The starting design was a 119-residue nanobody set against the helices of an EscG/YscG/SsaH family type III secretion system needle protein co-chaperone from Pseudomonas. Every structure here was predicted, and every binding outcome was inferred from those predictions, never measured.

Target sequence: MNFNYQEMLRIIRSASFNDEMASELLLELGRHAPACDLAYRFLDIAGHMSAEAKSLAALYQPMAAEKVSSPRN

Starting nanobody: QVQLQESGGGLVQAGGSLRLSCAASGITVSGNRMAWYRQTPGKQRERIAIILRLGATNYVDSVKGRFTISRDDAKNTMYLQMNSLIPEDTAVYYCNLLEIDGGLLIEFWGRGTQVTVSS

The predicted pose of the binder on its target:
């Protein structure tokens, strides 16, 4: 299967977005959780997903900013 | 030390427009999730607009099509353009930035700016 640089960029951007939106939902759930144990669980997962979204965004930004030809070798 | 400072609030007639600014210091707006919240007396603070790390935006239904969140990395500032204002938009508007440090979520808040929409 041929490598497609633009498809890879699209996947990374999408993954960052999805992780960040999921993190936002968990944050909201944590803020309104009826019990402290449950709130901590939601916030912990939200933190991990937000960190992953940040890492994916940090990978995406320089790759998208460069002039890149199709990866044909 | 991180500081967020809102400005641009005030009194405006229904149907009018305002542009709120949130100037950040001690932290960059570039690549960070930021949001606008608002609060009316007797109600909980609600998130009305969000801009994600890569620039994607989302809005609550009550402001969709009327409000636009954006950020200017060069000025280290986030904006909320508010058009077609209605009296129900009267609230204190807060700037919010979410930082991640070692897997921990840290929230920063501005002091708020009052928006009053008269009929």
């Amino acid at each position: 299967m041929n490598f497609n640089y633009q498809e890879m960029l699209r996947i990374i951007r999408s993954a960052s977005f999805n992780d960040e939106m999921a993190s936002e939902l968990l944050l909201e759930l944590g803020r309104h959780a009826p019990a402290c144990d449950l709130a901590y669980r939601f916030l912990d997962i939200a933190g991990h997903m937000s960190a992953e979204a940040k890492s994916l965004a940090a990978l995406y930004q320089p790759m998208a900013a460069e002039k890149v030809s199709s990866p044909r070798n | 030390q991180v500081q967020l400072q809102e400005s641009g609030g005030g009194l405006v007639q229904a149907g009018g427009s305002l542009r709120l600014s949130c100037a950040a210091s001690g932290i960059t707006v570039s690549g960070n999730r930021m949001a606008w919240y608002r609060q009316t007396p007797g109600k909980q603070r609600e998130r009305i607009a969000i801009i994600l790390r890569l620039g994607a935006t989302n809005y609550v239904d009550s402001v969709k099509g009327r409000f636009t969140i954006s950020r200017d990395d060069a000025k280290n500032t986030m904006y909320l353009q508010m058009n077609s204002l209605i009296p129900e938009d009267t609230a204190v508007y807060y700037c919010n930035l979410l930082e991640i440090d070692g897997g921990l979520l840290i929230e920063f808040w501005g002091r708020g700016t009052q928006v009053t929409v008269s009929s």

Residues are numbered sequentially along each chain, without an antibody numbering scheme. In the binder's CDR2 loop, Leu52 lay against target Phe17, Glu20 and Met21, Arg53 formed a salt bridge with target Glu20, and Leu54 nestled among target Arg13, Ala57, Tyr60 and Gln61. Binder Arg33 in CDR1 and Arg47 in the framework both paired with target Glu24, while binder Tyr37 and Glu107 engaged target Arg31. From CDR3, Ile100 and Leu105 covered a helical stretch of the target between Ala46 and Lys54. Each round applied substitutions to the running best, initially this design.

## Round 1: L52R

The CDR2 substitution L52R produced a large predicted loss. The binder's leucine had rested on target Phe17, Glu20 and Met21, a partly hydrophobic surface where a charged group would plausibly be costly to bury, even with a glutamate nearby. The variant could not be placed on the target with confidence, so the arginine's contacts were unknown. The starting design was kept.

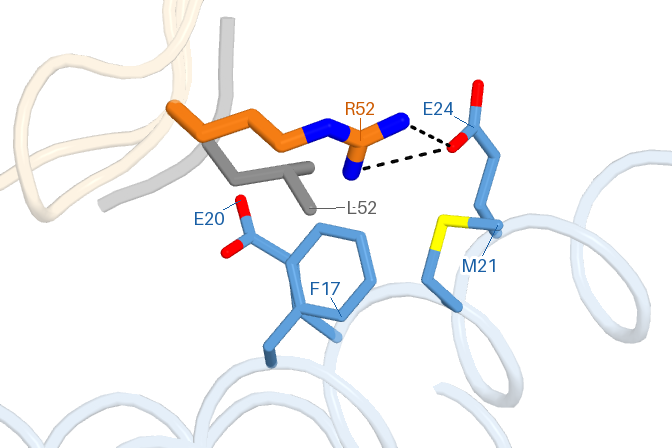
L52R beside target Phe17, Glu20, Met21 and Glu24, with the old side chain gray, the new one orange and target residues blue. Dashes in these pictures mark polar contacts in a single prediction; the discussion ignores those that don't recur across predictions.

## Round 2: R33I/N58I

R33I/N58I made a far poorer predicted binder and was dropped. Binder Arg33 had formed a salt bridge with target Glu24, which isoleucine cannot do, while Asn58 in CDR2 had only grazed target Met21. Losing the charge pair seemed the likelier cause, but the substitutions came together and no reliable complex emerged.

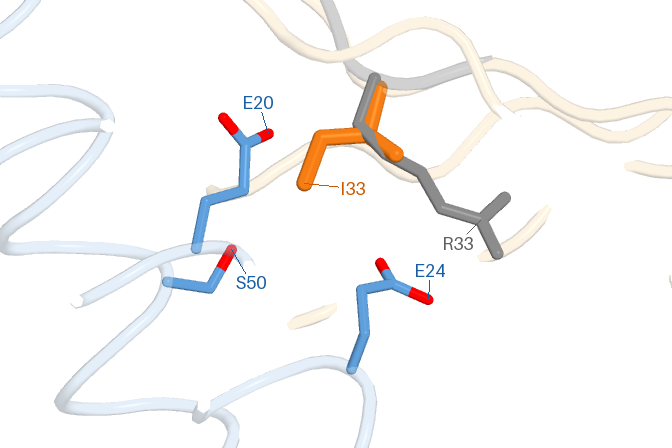
R33I laid onto the earlier design's pose, with target Glu20, Glu24 and Ser50.

## Round 3: R33G/N58Q

Changing the same positions with R33G/N58Q also brought a large predicted loss, leaving the starting design in place. The binding arrangement was again uncertain. Glutamine is a mild replacement for asparagine, whereas glycine removed the whole side chain that had reached target Glu24. This strengthened the suspicion that binder Arg33 mattered, without isolating it.

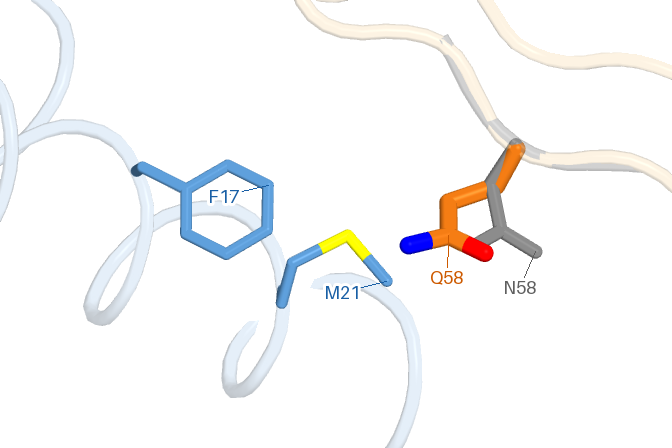
N58Q laid onto the earlier design's pose, with target Phe17 and Met21.

## Round 4: R53Y

R53Y in CDR2 gave a predicted gain and became the running best. The tyrosine gave up the salt bridge to target Glu20 but kept the backbone hydrogen bond to it, the hydrogen bond to target Ser50 and the packing against target Glu20 and Lys54. It also reached target Ala53, and binder Asn58 settled against target Met21. The broader packing offered by a ring may have outweighed the salt bridge, which can be worth little when water competes for both charges.

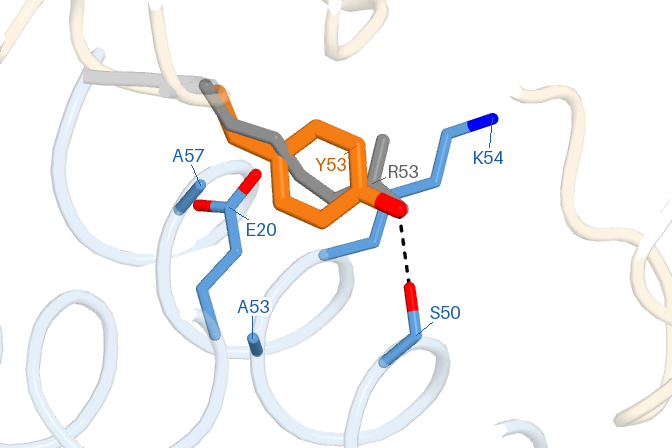
R53Y among target Glu20, Ser50, Ala53, Lys54 and Ala57.

## Round 5: G55S

With G55S, predicted binding stayed about the same, and the substitution was not kept. Neither glycine nor serine at this CDR2 position touched the target consistently. Elsewhere, binder Arg33 gained hydrogen bonds to target Ser23 and Ser50 while binder Tyr53 lost its bond to that same Ser50, a reshuffle with no evident net benefit.

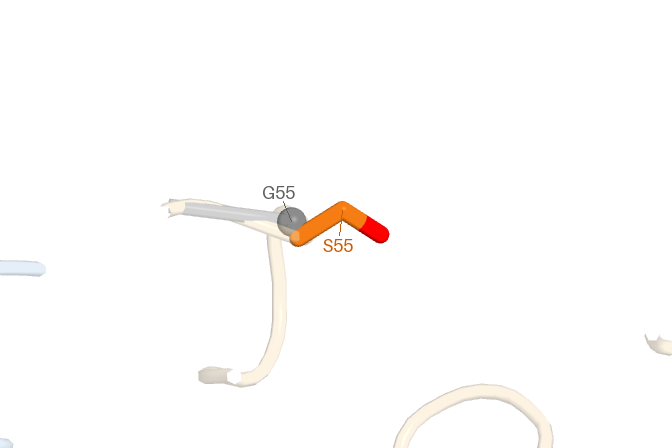
G55S, with no target residue close enough to be drawn.

## Round 6: L52G/Y53R

A large predicted loss followed L52G/Y53R, and the pair was discarded. The model found no dependable placement for this variant. Restoring binder Arg53 undid round 4, and glycine stripped away the side chain that had covered target Phe17 and Met21. Both probably contributed, though their shares could not be separated.

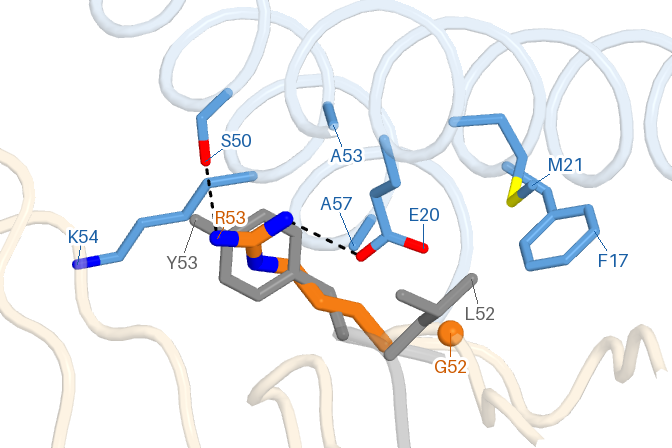
L52G and Y53R with target Phe17, Glu20, Met21, Ser50, Ala53, Lys54 and Ala57.

## Round 7: N32E/L52K

The N32E/L52K variant was a far poorer predicted binder than the running best. In CDR1, Glu32 turned a glancing contact with target Lys54 into a salt bridge. Binder Lys52, however, touched only target Glu20, leaving Phe17 and Met21, and binder Ile50 and Asn58 lost their packing on target Glu24 and Met21, respectively. The new charge pair apparently could not make up for a loosened CDR2.

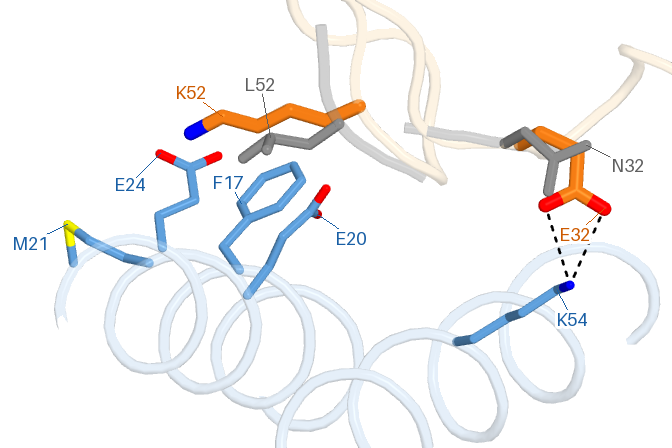
N32E and L52K with target Phe17, Glu20, Met21, Glu24 and Lys54.

## Round 8: L52I/G103R

L52I/G103R led to a large predicted loss, so R53Y remained the only retained substitution. Isoleucine is hydrophobic like leucine but branches nearer the backbone, and it kept target Phe17 and Glu20 while missing Met21. In CDR3, Arg103 leaned on target Gly47 and His48, which glycine had scarcely reached. Binder Arg33 also came near the like charge of target Arg31, and binder Tyr53 lost its hydrogen bond to target Ser50. Either the altered shape or the added charge could have been responsible.

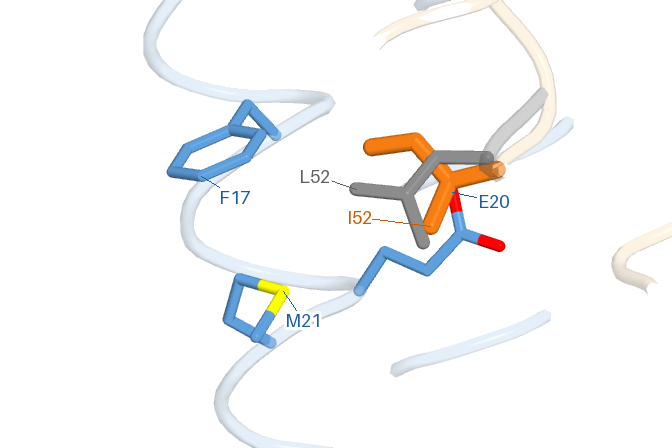
L52I against target Phe17, Glu20 and Met21.

## Round 9: A56Q/G103V

A56Q/G103V yielded a better predicted binder, and both substitutions were carried forward. In CDR2, Gln56 kept alanine's contact with target Phe17 and extended to target Arg13. Binder Val103 sat against target Gly47 and His48, where the absence of a side chain on the helical glycine plausibly left room for a compact hydrophobic group. Either addition could explain the gain, which came despite binder Arg33 approaching the positive charge of target Arg31.

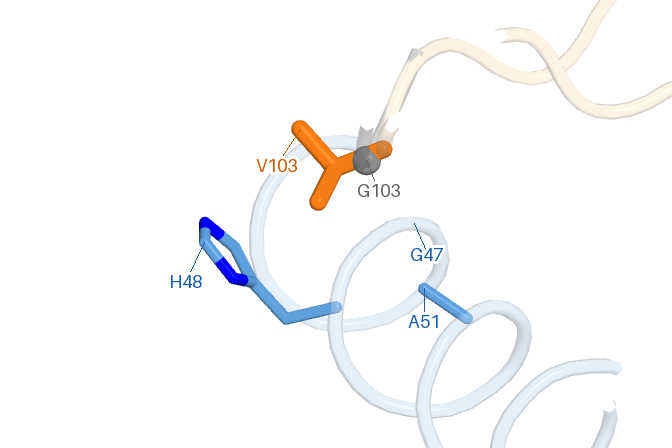
G103V beside target Gly47, His48 and Ala51.

## Round 10: N32R/V103L

N32R/V103L left predicted binding essentially unchanged and was not adopted. Binder Arg32 found no lasting partner, and Leu103 kept target His48 but lost Gly47. Binder Arg33 moved away from target Arg31 to pair with target Glu20 and hydrogen-bond to target Ser23, while binder Tyr53 lost its bond to target Ser50. These changes may have roughly cancelled.

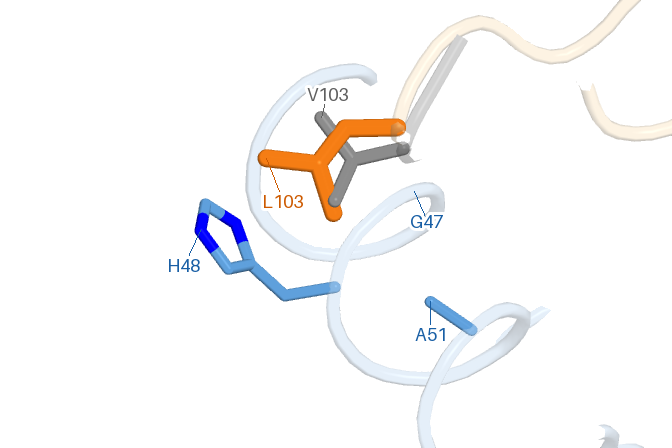
V103L beside target Gly47, His48 and Ala51.

## Round 11: Y53K

Y53K came out about level with the running best in predicted binding, so tyrosine stayed. Lysine lost the contact with target Ala53 but formed a salt bridge with target Glu20, and binder Arg33 no longer crowded target Arg31. An aromatic ring was therefore not essential here. Arginine had made the same contacts as lysine yet trailed tyrosine, a difference the contacts did not explain.

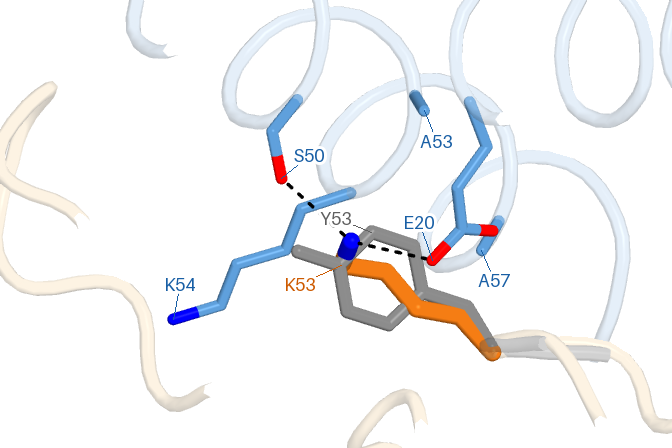
Y53K among target Glu20, Ser50, Ala53, Lys54 and Ala57.

## Round 12: L52I/V103S

Combining L52I/V103S caused a large predicted loss, and neither was kept. Binder Ile52 again missed target Met21, Ser103 lost target Gly47, and Ile100 slipped off target Ser50, although binder Arg33 gained contacts with target Glu20. Two large losses now shared L52I, suggesting that leucine's shape mattered, but each also involved a change at binder position 103.

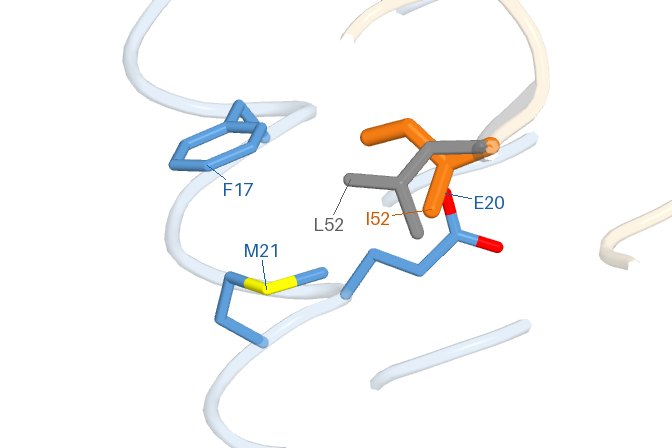
L52I with target Phe17, Glu20 and Met21.

## Round 13: G55S/N96Y

G55S/N96Y delivered a predicted gain and took over as the running best. At the base of CDR3, Asn96 had made no consistent target contact, whereas the longer tyrosine hydrogen-bonded to target Arg31. Binder Ser55 still had no steady partner. As in round 10, binder Arg33 turned from target Arg31 to Glu20 and Ser23, and binder Tyr53 released target Ser50. Since G55S alone had been neutral in an earlier background, N96Y was the likelier contributor, though a joint effect remained possible.

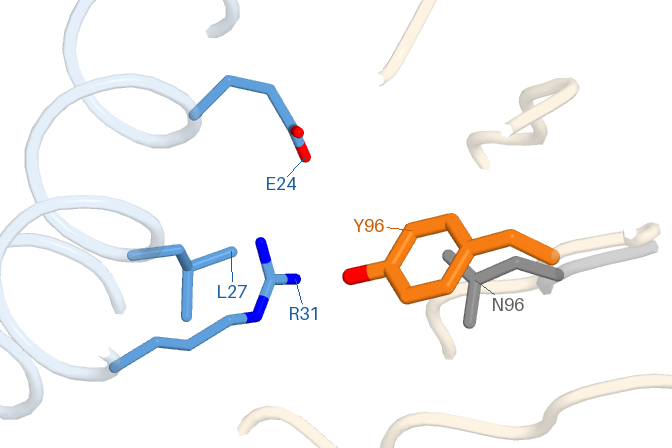
N96Y near target Glu24, Leu27 and Arg31.

## Round 14: I100E/L105Y

The CDR3 pair I100E/L105Y gave a poorer predicted binder and was set aside. Binder Ile100 had lain across target Ser50, Ala51 and Lys54, but glutamate only brushed Ser50 and Lys54 and formed no salt bridge. Binder Tyr105 kept the leucine's contact with target Leu27 while losing Ala46 and Gly47. Both substitutions thinned the packing along this helix, which probably accounted for the loss.

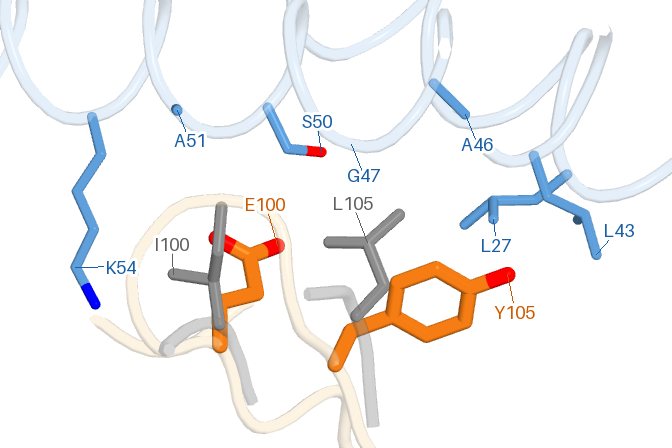
I100E and L105Y with target Leu27, Leu43, Ala46, Gly47, Ser50, Ala51 and Lys54.

## Round 15: L54Y

On its own, L54Y in CDR2 resulted in a large predicted loss, so leucine was retained. The tyrosine still touched target Arg13, Tyr60 and Gln61 and added a hydrogen bond to Tyr60, but it lost target Ala57. Binder Gln56 also lost a hydrogen bond to the backbone of target Arg13. The ring may have been too bulky to sit where leucine had, disturbing the neighboring loop.

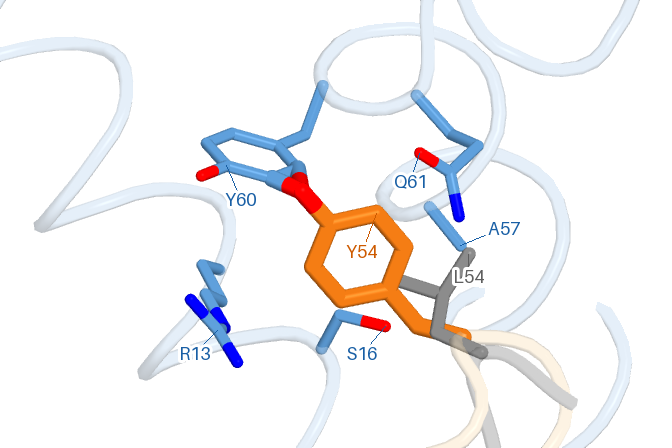
L54Y among target Arg13, Ser16, Ala57, Tyr60 and Gln61.

## Round 16: Y53R/G102L

Y53R/G102L was a far poorer predicted binder, and the running best stood. Binder Arg53 traded target Ala53 for Ala57 and regained the salt bridge to target Glu20, while binder Leu54 added a backbone hydrogen bond to target Arg13. In CDR3, Leu102 only skimmed target Ala51, as glycine had. The direction agreed with round 4, but the contacts did not explain the size of the loss. Replacing a flexible glycine may have strained the loop.

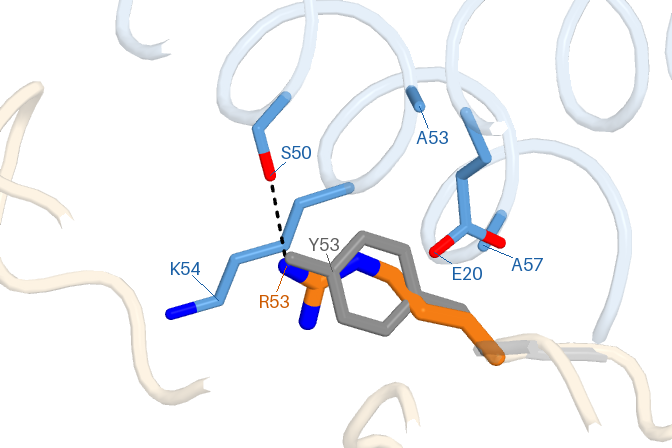
Y53R with target Glu20, Ser50, Ala53, Lys54 and Ala57.

## What the predictions favored

The overall best design came from round 13. It carried R53Y/G55S/A56Q/N96Y/G103V, had a confidently modelled interface and was a far better predicted binder than the start.

Final nanobody: QVQLQESGGGLVQAGGSLRLSCAASGITVSGNRMAWYRQTPGKQRERIAIILYLSQTNYVDSVKGRFTISRDDAKNTMYLQMNSLIPEDTAVYYCYLLEIDGVLLIEFWGRGTQVTVSS

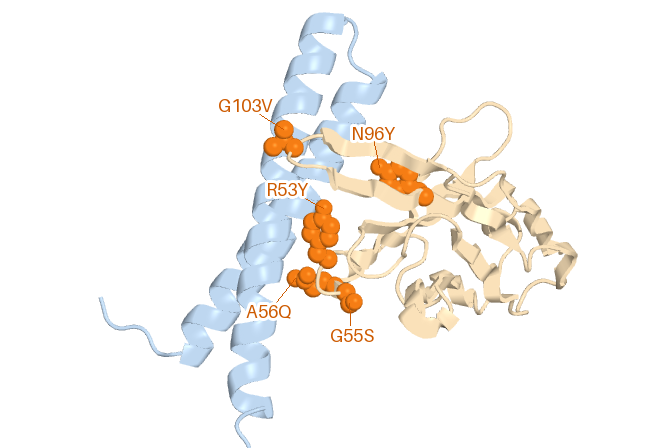
The whole final complex, with the target pale blue, the binder pale orange and side chains that differ from the start as orange spheres.

The predictions favored closely fitting hydrophobic side chains on the target's helices. In CDR2, these were Leu52 against target Phe17 and Met21, and Leu54 against target Ala57 and Tyr60. In CDR3, the favored set was aliphatic, with Ile100, Val103 and Leu105 covering target Leu27 and the surface around Gly47 and Ala51, although none was tested alone.

Around that packing, they favored polar partners for the target's charges: binder Arg33 for target Glu20 and Glu24, binder Arg47 for target Glu24, binder Gln56 beside target Arg13, and binder Tyr37, Tyr96 and Glu107 around target Arg31. Of these, Tyr37, Arg47 and Glu107 were never varied. Binder position 53 accepted tyrosine or lysine, with arginine less suitable.

The predictions argued against a positive charge at binder position 52 or a tyrosine at 54. On the less direct evidence of paired substitutions, they also discouraged shrinking or reshaping Leu52, removing Arg33, and exchanging CDR3's aliphatic contacts for polar ones. An added salt bridge or hydrogen bond was generally a poor trade when it cost existing packing.